# Designing a nanobody against a YwqK family antitoxin

The target is a YwqK family antitoxin from Rhodospirillales, possibly one domain of it. Its site spans strands and loops, mixing aromatic and charged side chains.

Target: MGLFEWIVLGQIMLLLYASNHITKQLGFIFEKLNEQTPIISIEDLVEREGLKYVKFTDIPLTGPAEGKDEDGFFVKRNYKDGKLNGVYEYYDNKGQLDSKRTYRNGELV

Starting nanobody: EVQLVESGGGLVQAGGSLRLSCVASGISVSDDVMAWYRQPPGNERDWVATIGQRSTNYADSVKGRFTVSRDNAKNTLYLQMNSLEPEDTATYYCWDRFREIWGQGTLVTVSS

Computed backbone of the complex, before any changes:
Amino acid sequence: MGLFEWIVLGQIMLLLYASNHITKQLGFIFEKLNEQTPIISIEDLVEREGLKYVKFTDIPLTGPAEGKDEDGFFVKRNYKDGKLNGVYEYYDNKGQLDSKRTYRNGELV
Amino acid sequence: EVQLVESGGGLVQAGGSLRLSCVASGISVSDDVMAWYRQPPGNERDWVATIGQRSTNYADSVKGRFTVSRDNAKNTLYLQMNSLEPEDTATYYCWDRFREIWGQGTLVTVSS
Repeated sequence: MGLFEWIVLGQIMLLLYASNHITKQLGFIFEKLNEQTPIISIEDLVEREGLKYVKFTDIPLTGPAEGKDEDGFFVKRNYKDGKLNGVYEYYDNKGQLDSKRTYRNGELV
Repeated sequence: EVQLVESGGGLVQAGGSLRLSCVASGISVSDDVMAWYRQPPGNERDWVATIGQRSTNYADSVKGRFTVSRDNAKNTLYLQMNSLEPEDTATYYCWDRFREIWGQGTLVTVSS
């Protein structure tokens, strides 16, 4: 076991020892990647064929976006593969959270 | 399934008043963030007013003249328009923010 210096690559070896440890490590890695991901501005989003993209990109957005919509209201939205997925927060003209809703695959839950 | 149907538009003299209605089905107007927009002839759609759960907000051009409200028993959103001006001539639309659903619009014409 200690003779193999390369990390346990992917899920094959980690699945052999402890799926619980794999789950915890993946969660930590995802949290670290999410912390380093820049917040996408709503103003930088475009829609093509029903999916949201960051302008000048070819991959549908996955991740949070926030900023003022076209009417000047602050919103925080979450996307997966270009569709609303997760929490959508609407803020009023005074910057206070007014309401929020949860989406899955573009649909309200 | 979810529908918004506007009504109450028509021809009115400058200085007059109209009340528009937006009847919702498939949603509860009390639980949502809803808005009025208008599209003047040959122009882009402009925001008019938004009613949320905490506050109501108006575009500067209509503030003090227009009032948005809702009647939860009738599941209806209202836009009371007073002191109408020819520049208020437009097709008025009701909009649901979270479902991103528009009504078909109702035409308001304000004559000088």

All structures and binding effects here are computed predictions, not measurements. Numbering is sequential along each chain, not by antibody convention.

Initially, the binder's CDR1 loop meets target Tyr90 and Arg101, CDR2 meets Phe73 and Asp98, and CDR3 lies across Tyr88 and Tyr90. Every swap is in the binder, and each mutant is compared with the reference, the best design so far.

## Mutant 1

Are tryptophan in place of Asp31 and arginine in place of Phe98 predicted to strengthen or weaken binding?

Result: Predicted to weaken it greatly. No reliable pose emerges. Asp31 had hydrogen-bonded to target Arg101, and Phe98 had rested against target Tyr88, Tyr90 and Leu108, a patch that may suit a ring better than a charge.

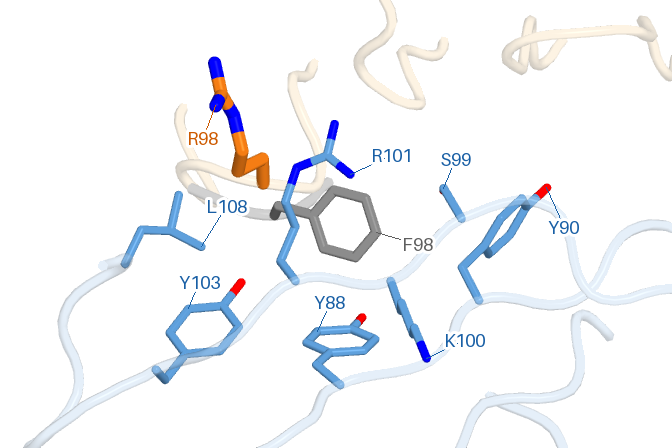
Arg98, overlaid on the earlier pose, near target Tyr88, Tyr90 and Arg101 (old side chain gray, new orange, target blue). Here and below, any dashes link polar atoms that lie close in one sampled model; the discussion ignores those that don't recur across predictions.

## Mutant 2

Do isoleucine in place of Val29 and asparagine in place of Asp31 make a weaker or stronger partner?

Result: Neither, the prediction suggests. Position 29 makes no lasting contact either way. Asn31 loses the backbone hydrogen bond to target Arg101, but binder Asp32 gains a salt bridge there, perhaps compensating.

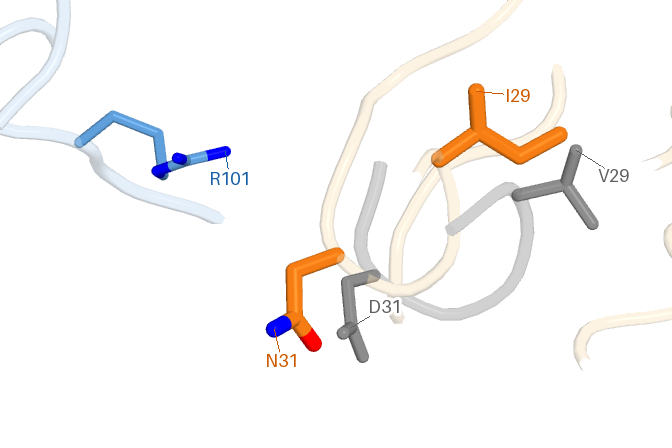
Ile29 and Asn31, with target Arg101.

## Mutant 3

With lysine in place of Gly52 and asparagine in place of Arg54, is stronger binding predicted?

Result: No, far weaker. Lys52 reaches target Phe73, Tyr90, Asp92 and Asp98, but CDR2 loses hydrogen bonds to target Gln96 and Asp98. Burying a charge beside aromatic rings may also be costly.

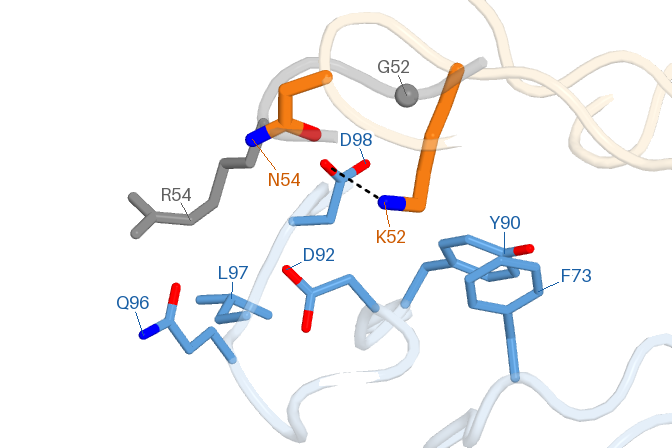
Lys52 and Asn54 near target Phe73, Tyr90 and Asp98.

## Mutant 4

Should threonine in place of Ser55 and leucine in place of Phe98 strengthen or weaken binding?

Result: Predicted to weaken it. Position 55 stays peripheral. Leu98 keeps target Tyr88 and the backbone bond to Tyr103 but loses Tyr90, Ser99, Arg101 and Leu108, suggesting it covers too little surface.

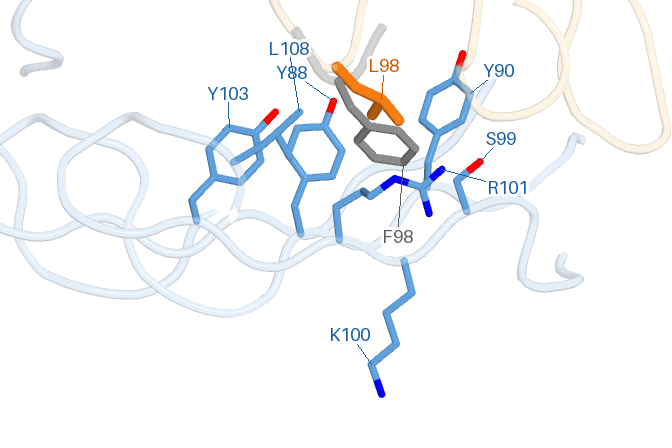
Leu98 near target Tyr88, Tyr90 and Tyr103.

## Mutant 5

Do glycine in place of Arg54 and tryptophan in place of Phe98 make a weaker or stronger partner?

Result: Stronger, by prediction. Trp98 keeps phenylalanine's contacts and adds target Lys100, plausibly through its broader ring. Gly54 gives up target Gln96 but retains the backbone bond to Asp98. Both swaps enter the reference.

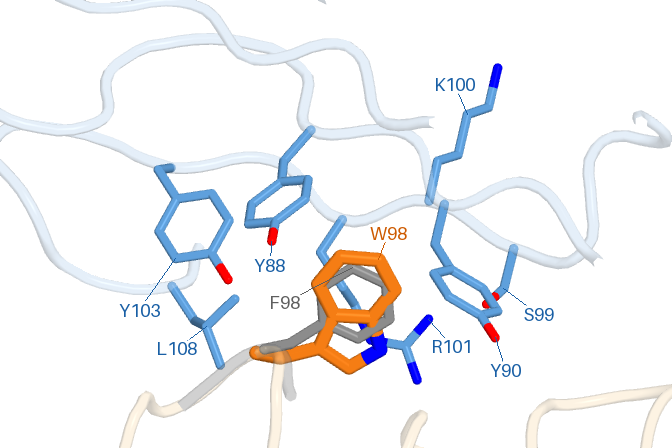
Trp98 among target Tyr88, Tyr90, Lys100 and Arg101.

## Mutant 6

With isoleucine in place of Thr50 and lysine in place of Gly52, is stronger binding predicted?

Result: No, much weaker. The pose is uncertain. Thr50 had lain against target Phe73; Lys52, shared with mutant 3, is a suspect, though not tested alone.

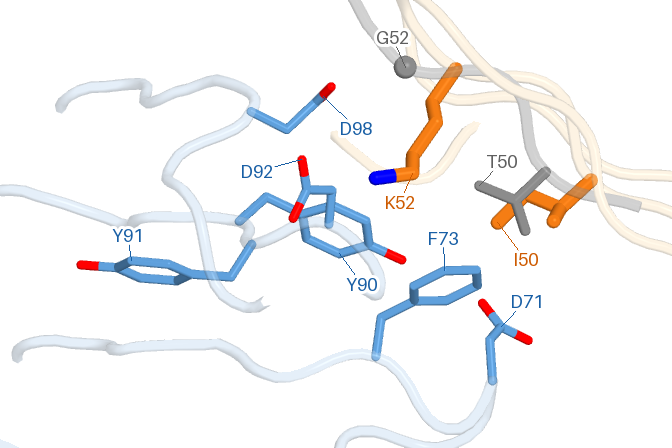
Ile50 and Lys52 near target Asp71, Phe73 and Tyr90.

## Mutant 7

Are tryptophan in place of Arg97 and glutamate in place of Trp98 predicted to strengthen or weaken binding?

Result: Predicted to weaken it sharply. No dependable pose is found. The swaps remove Arg97's salt bridge to target Asp69 and the ring at 98 that covered the target's tyrosines; either loss could matter.

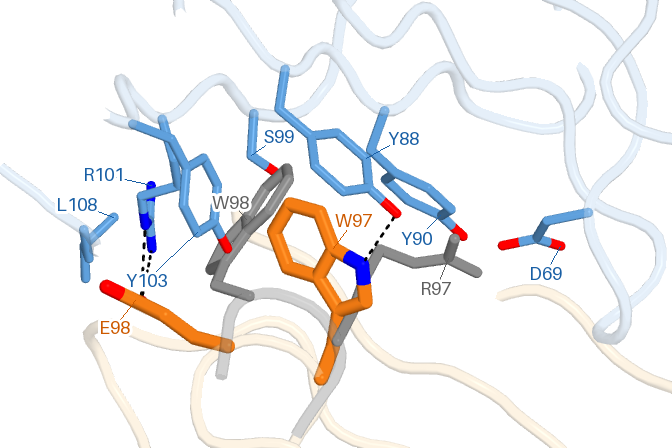
Trp97 and Glu98 near target Asp69, Tyr88 and Tyr90.

## Mutant 8

Do histidine in place of Asn57 and tyrosine in place of Arg97 make a weaker or stronger partner?

Result: Weaker, in the model. His57 still bonds to target Asn93 but leaves Phe73. Tyr97 keeps target Tyr88 and Tyr90, while the salt bridge to Asp69 becomes a hydrogen bond. Rings may fit these positions less well.

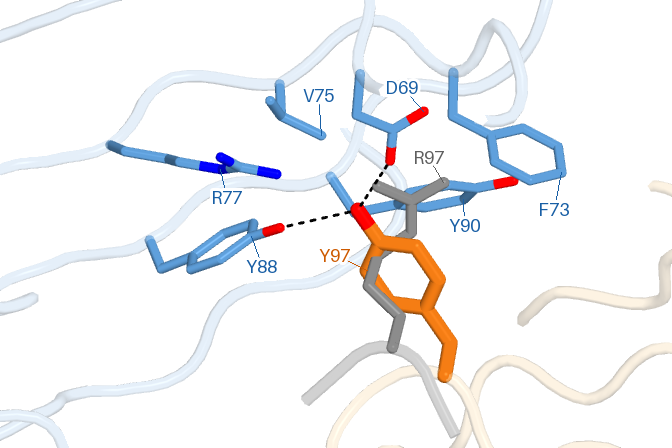
Tyr97 near target Asp69, Arg77, Tyr88 and Tyr90.

## Mutant 9

With arginine in place of Gly52 and phenylalanine in place of Trp98, is stronger binding predicted?

Result: No, far weaker. The model cannot settle on a pose. Phe98 was tolerated in the starting design, so a long, positive side chain at 52, where glycine only grazed target Asp98, is the likelier cause.

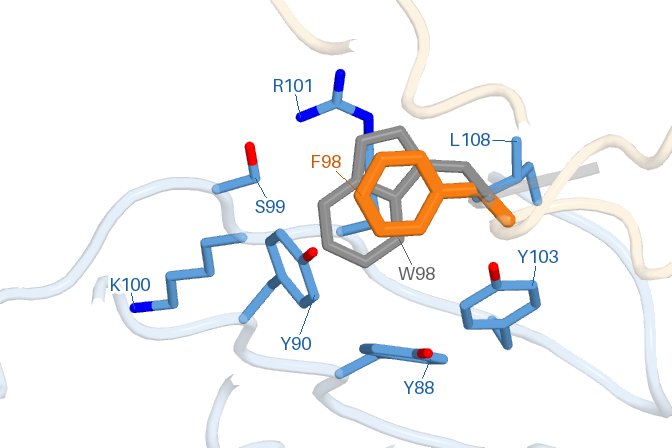
Phe98 near target Tyr88, Tyr90 and Lys100.

## Mutant 10

Should aspartate in place of Asn57 and asparagine in place of Arg97 strengthen or weaken binding?

Result: Predicted to weaken it greatly. No trustworthy pose remains. Asn57 had met target Phe73 and Asn93; aspartate may be repelled by nearby target acids, and Asn97 may be too short to lie along the target's tyrosines.

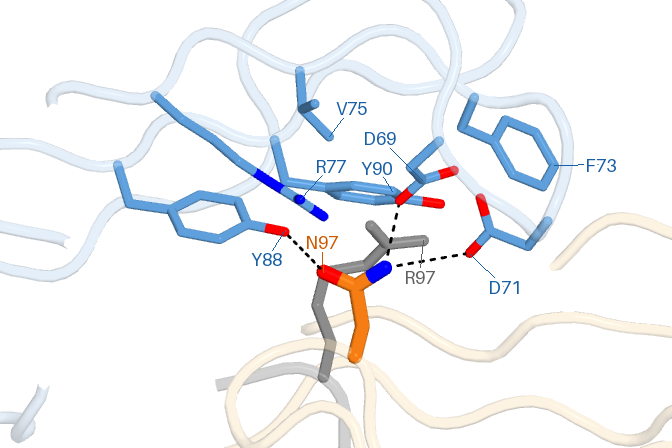
Asn97 near target Asp69, Tyr88 and Tyr90.

## Mutant 11

Do glutamate in place of Asp32 and isoleucine in place of Gly52 make a weaker or stronger partner?

Result: Stronger, by prediction. Ile52 nestles against target Phe73, Tyr90, Asp92 and Asp98, as lysine did, but without a charge to bury. That probably helps, since Glu32 loses the salt bridge to target Arg101 in this model. Both swaps join the reference.

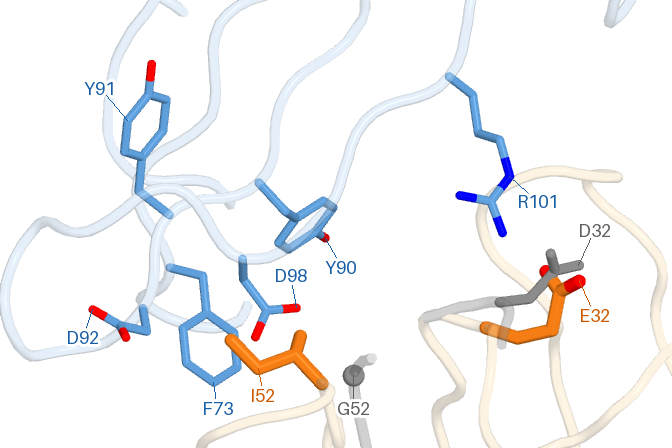
Glu32 and Ile52 with target Phe73, Tyr90 and Arg101.

## Mutant 12

With aspartate in place of both Glu32 and Gly54, is stronger binding predicted?

Result: No, weaker. Asp32 restores the salt bridge to target Arg101, but Asp54 loses the backbone bond to target Asp98, as Asn54 did. These short side chains may disturb the loop, and aspartate adds a like charge.

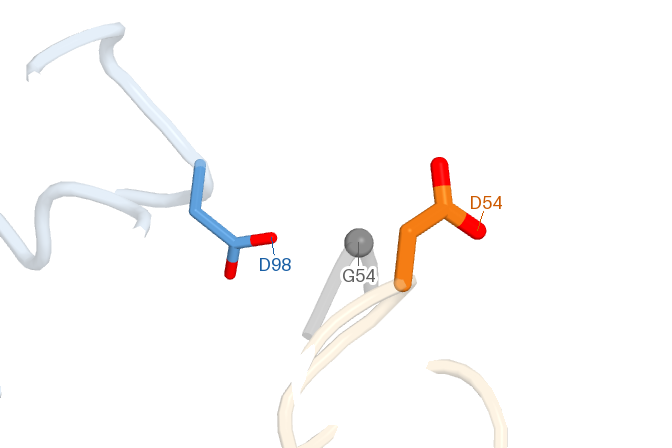
Asp54 near target Asp98.

## Mutant 13

Are asparagine in place of Asp31 and methionine in place of Asn57 predicted to strengthen or weaken binding?

Result: Predicted to weaken it. Asn31 keeps the backbone bond to target Arg101. Met57 touches target Gly72 and Phe73 but forfeits hydrogen bonds to Asn93 and the Asp71 backbone, a likely cost.

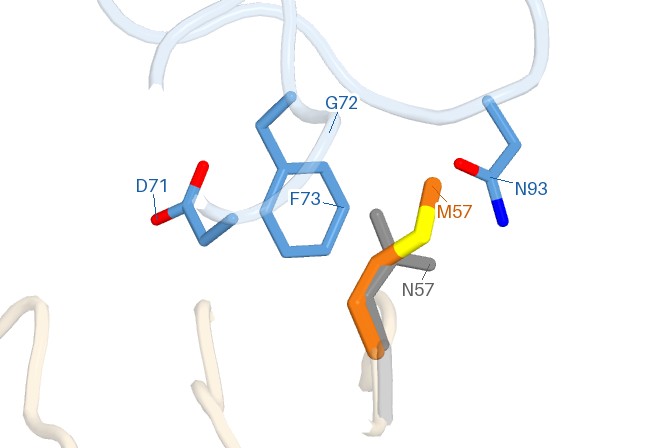
Met57 near target Asp71, Gly72, Phe73 and Asn93.

## Mutant 14

Do leucine in place of Asn57 and phenylalanine in place of Arg97 make a weaker or stronger partner?

Result: Much weaker, in the model. The pose is unreliable. Neither new side chain can hydrogen-bond, as Asn57 did with target Asp71 and Asn93, and Arg97 with target Tyr88.

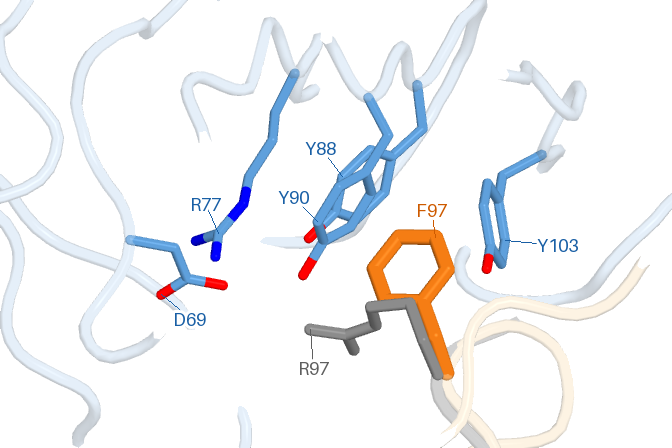
Phe97, overlaid on the earlier pose, near target Asp69, Tyr88 and Tyr90.

## Mutant 15

With glycine in place of Ser55 and glutamate in place of Arg97, is stronger binding predicted?

Result: Yes, stronger. Gly55 eases away from target Phe73. Glu97 keeps the hydrogen bond to target Tyr88 and still lies along Tyr88 and Tyr90. Arg97, no longer paired with target Asp69, had sat near target Arg77; glutamate trades that like charge for Asp69's. The contacts leave the gain unexplained. Both swaps enter the reference.

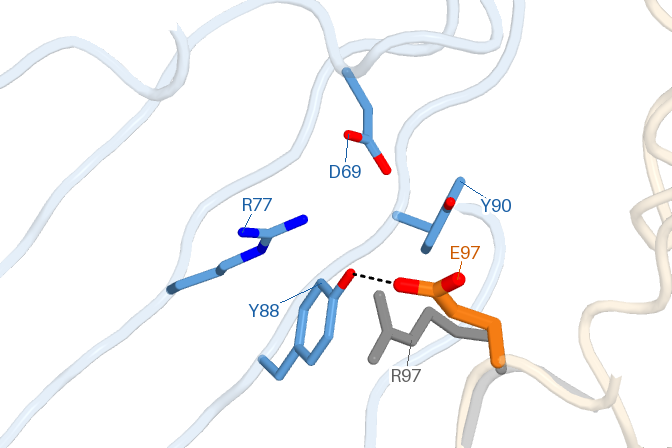
Glu97 among target Asp69, Arg77, Tyr88 and Tyr90.

## Mutant 16

Should arginine in place of Gly55 and threonine in place of Asn57 strengthen or weaken binding?

Result: Predicted to weaken it sharply. No convincing pose appears. Arginine may crowd target Phe73, and threonine may not reach Asn57's partners, target Asp71 and Asn93.

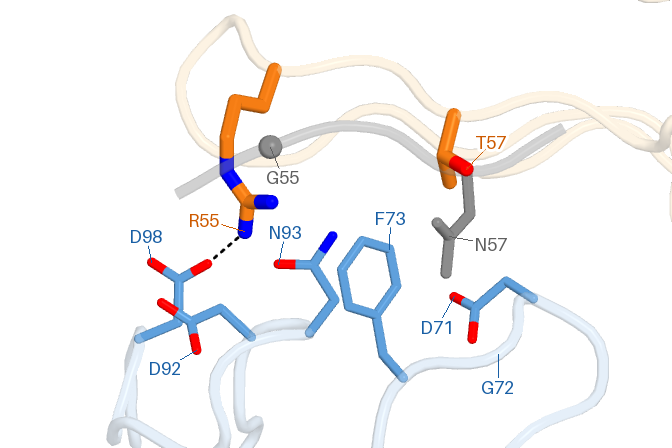
Arg55 and Thr57 near target Asp71, Phe73 and Asn93.

## Mutant 17

Do asparagine in place of Asp31 and serine in place of Val33 make a weaker or stronger partner?

Result: Weaker, by prediction. Asn31 still bonds to target Arg101 and Ser33 still touches target Tyr90, but Trp98 loses target Lys100. Small, polar serine may cover the tyrosine ring less well than valine.

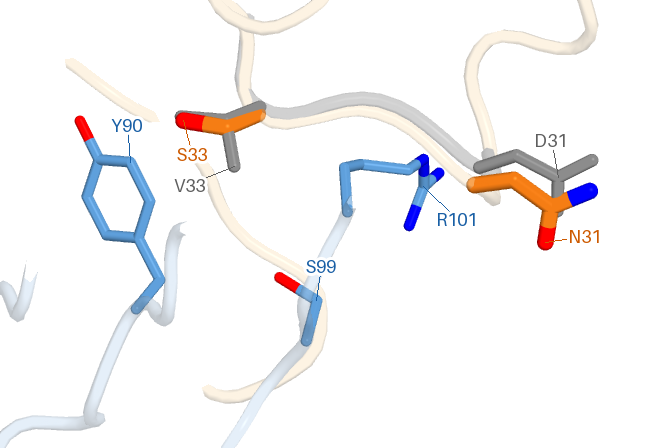
Asn31 and Ser33 near target Tyr90, Ser99 and Arg101.

## What this target wants

Mutant 15 is the best overall, with a confidently modelled interface and far stronger predicted binding than the start. It carries Glu32, Ile52, Gly54, Gly55, Glu97 and Trp98, and here Glu32 does form a salt bridge with target Arg101.

Final nanobody: EVQLVESGGGLVQAGGSLRLSCVASGISVSDEVMAWYRQPPGNERDWVATIIQGGTNYADSVKGRFTVSRDNAKNTLYLQMNSLEPEDTATYYCWDEWREIWGQGTLVTVSS

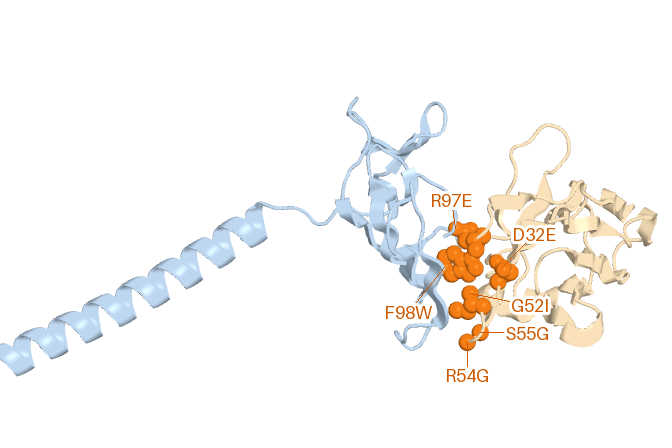
The final complex, target pale blue and binder pale orange, with changed side chains as orange spheres.

Swaps came in pairs, so individual preferences are inferences. The predictions favor a broad aromatic ring at binder position 98, ideally tryptophan, over target Tyr88 and Tyr90, and nonpolar Ile52 and Val33 against the target's rings. They favor a flexible, polar side chain at 97, glutamate or arginine, bonding to target Tyr88, and Asn57 bonding to target Asp71 and Asn93. Acids at 31 and 32 suit target Arg101, while glycines serve at 54 and 55, with the backbone at 54 holding target Asp98.

They argue against lysine or arginine at 52, aspartate or asparagine at 54, rings or asparagine at 97, leucine or a charge at 98, and every replacement tried for Asn57.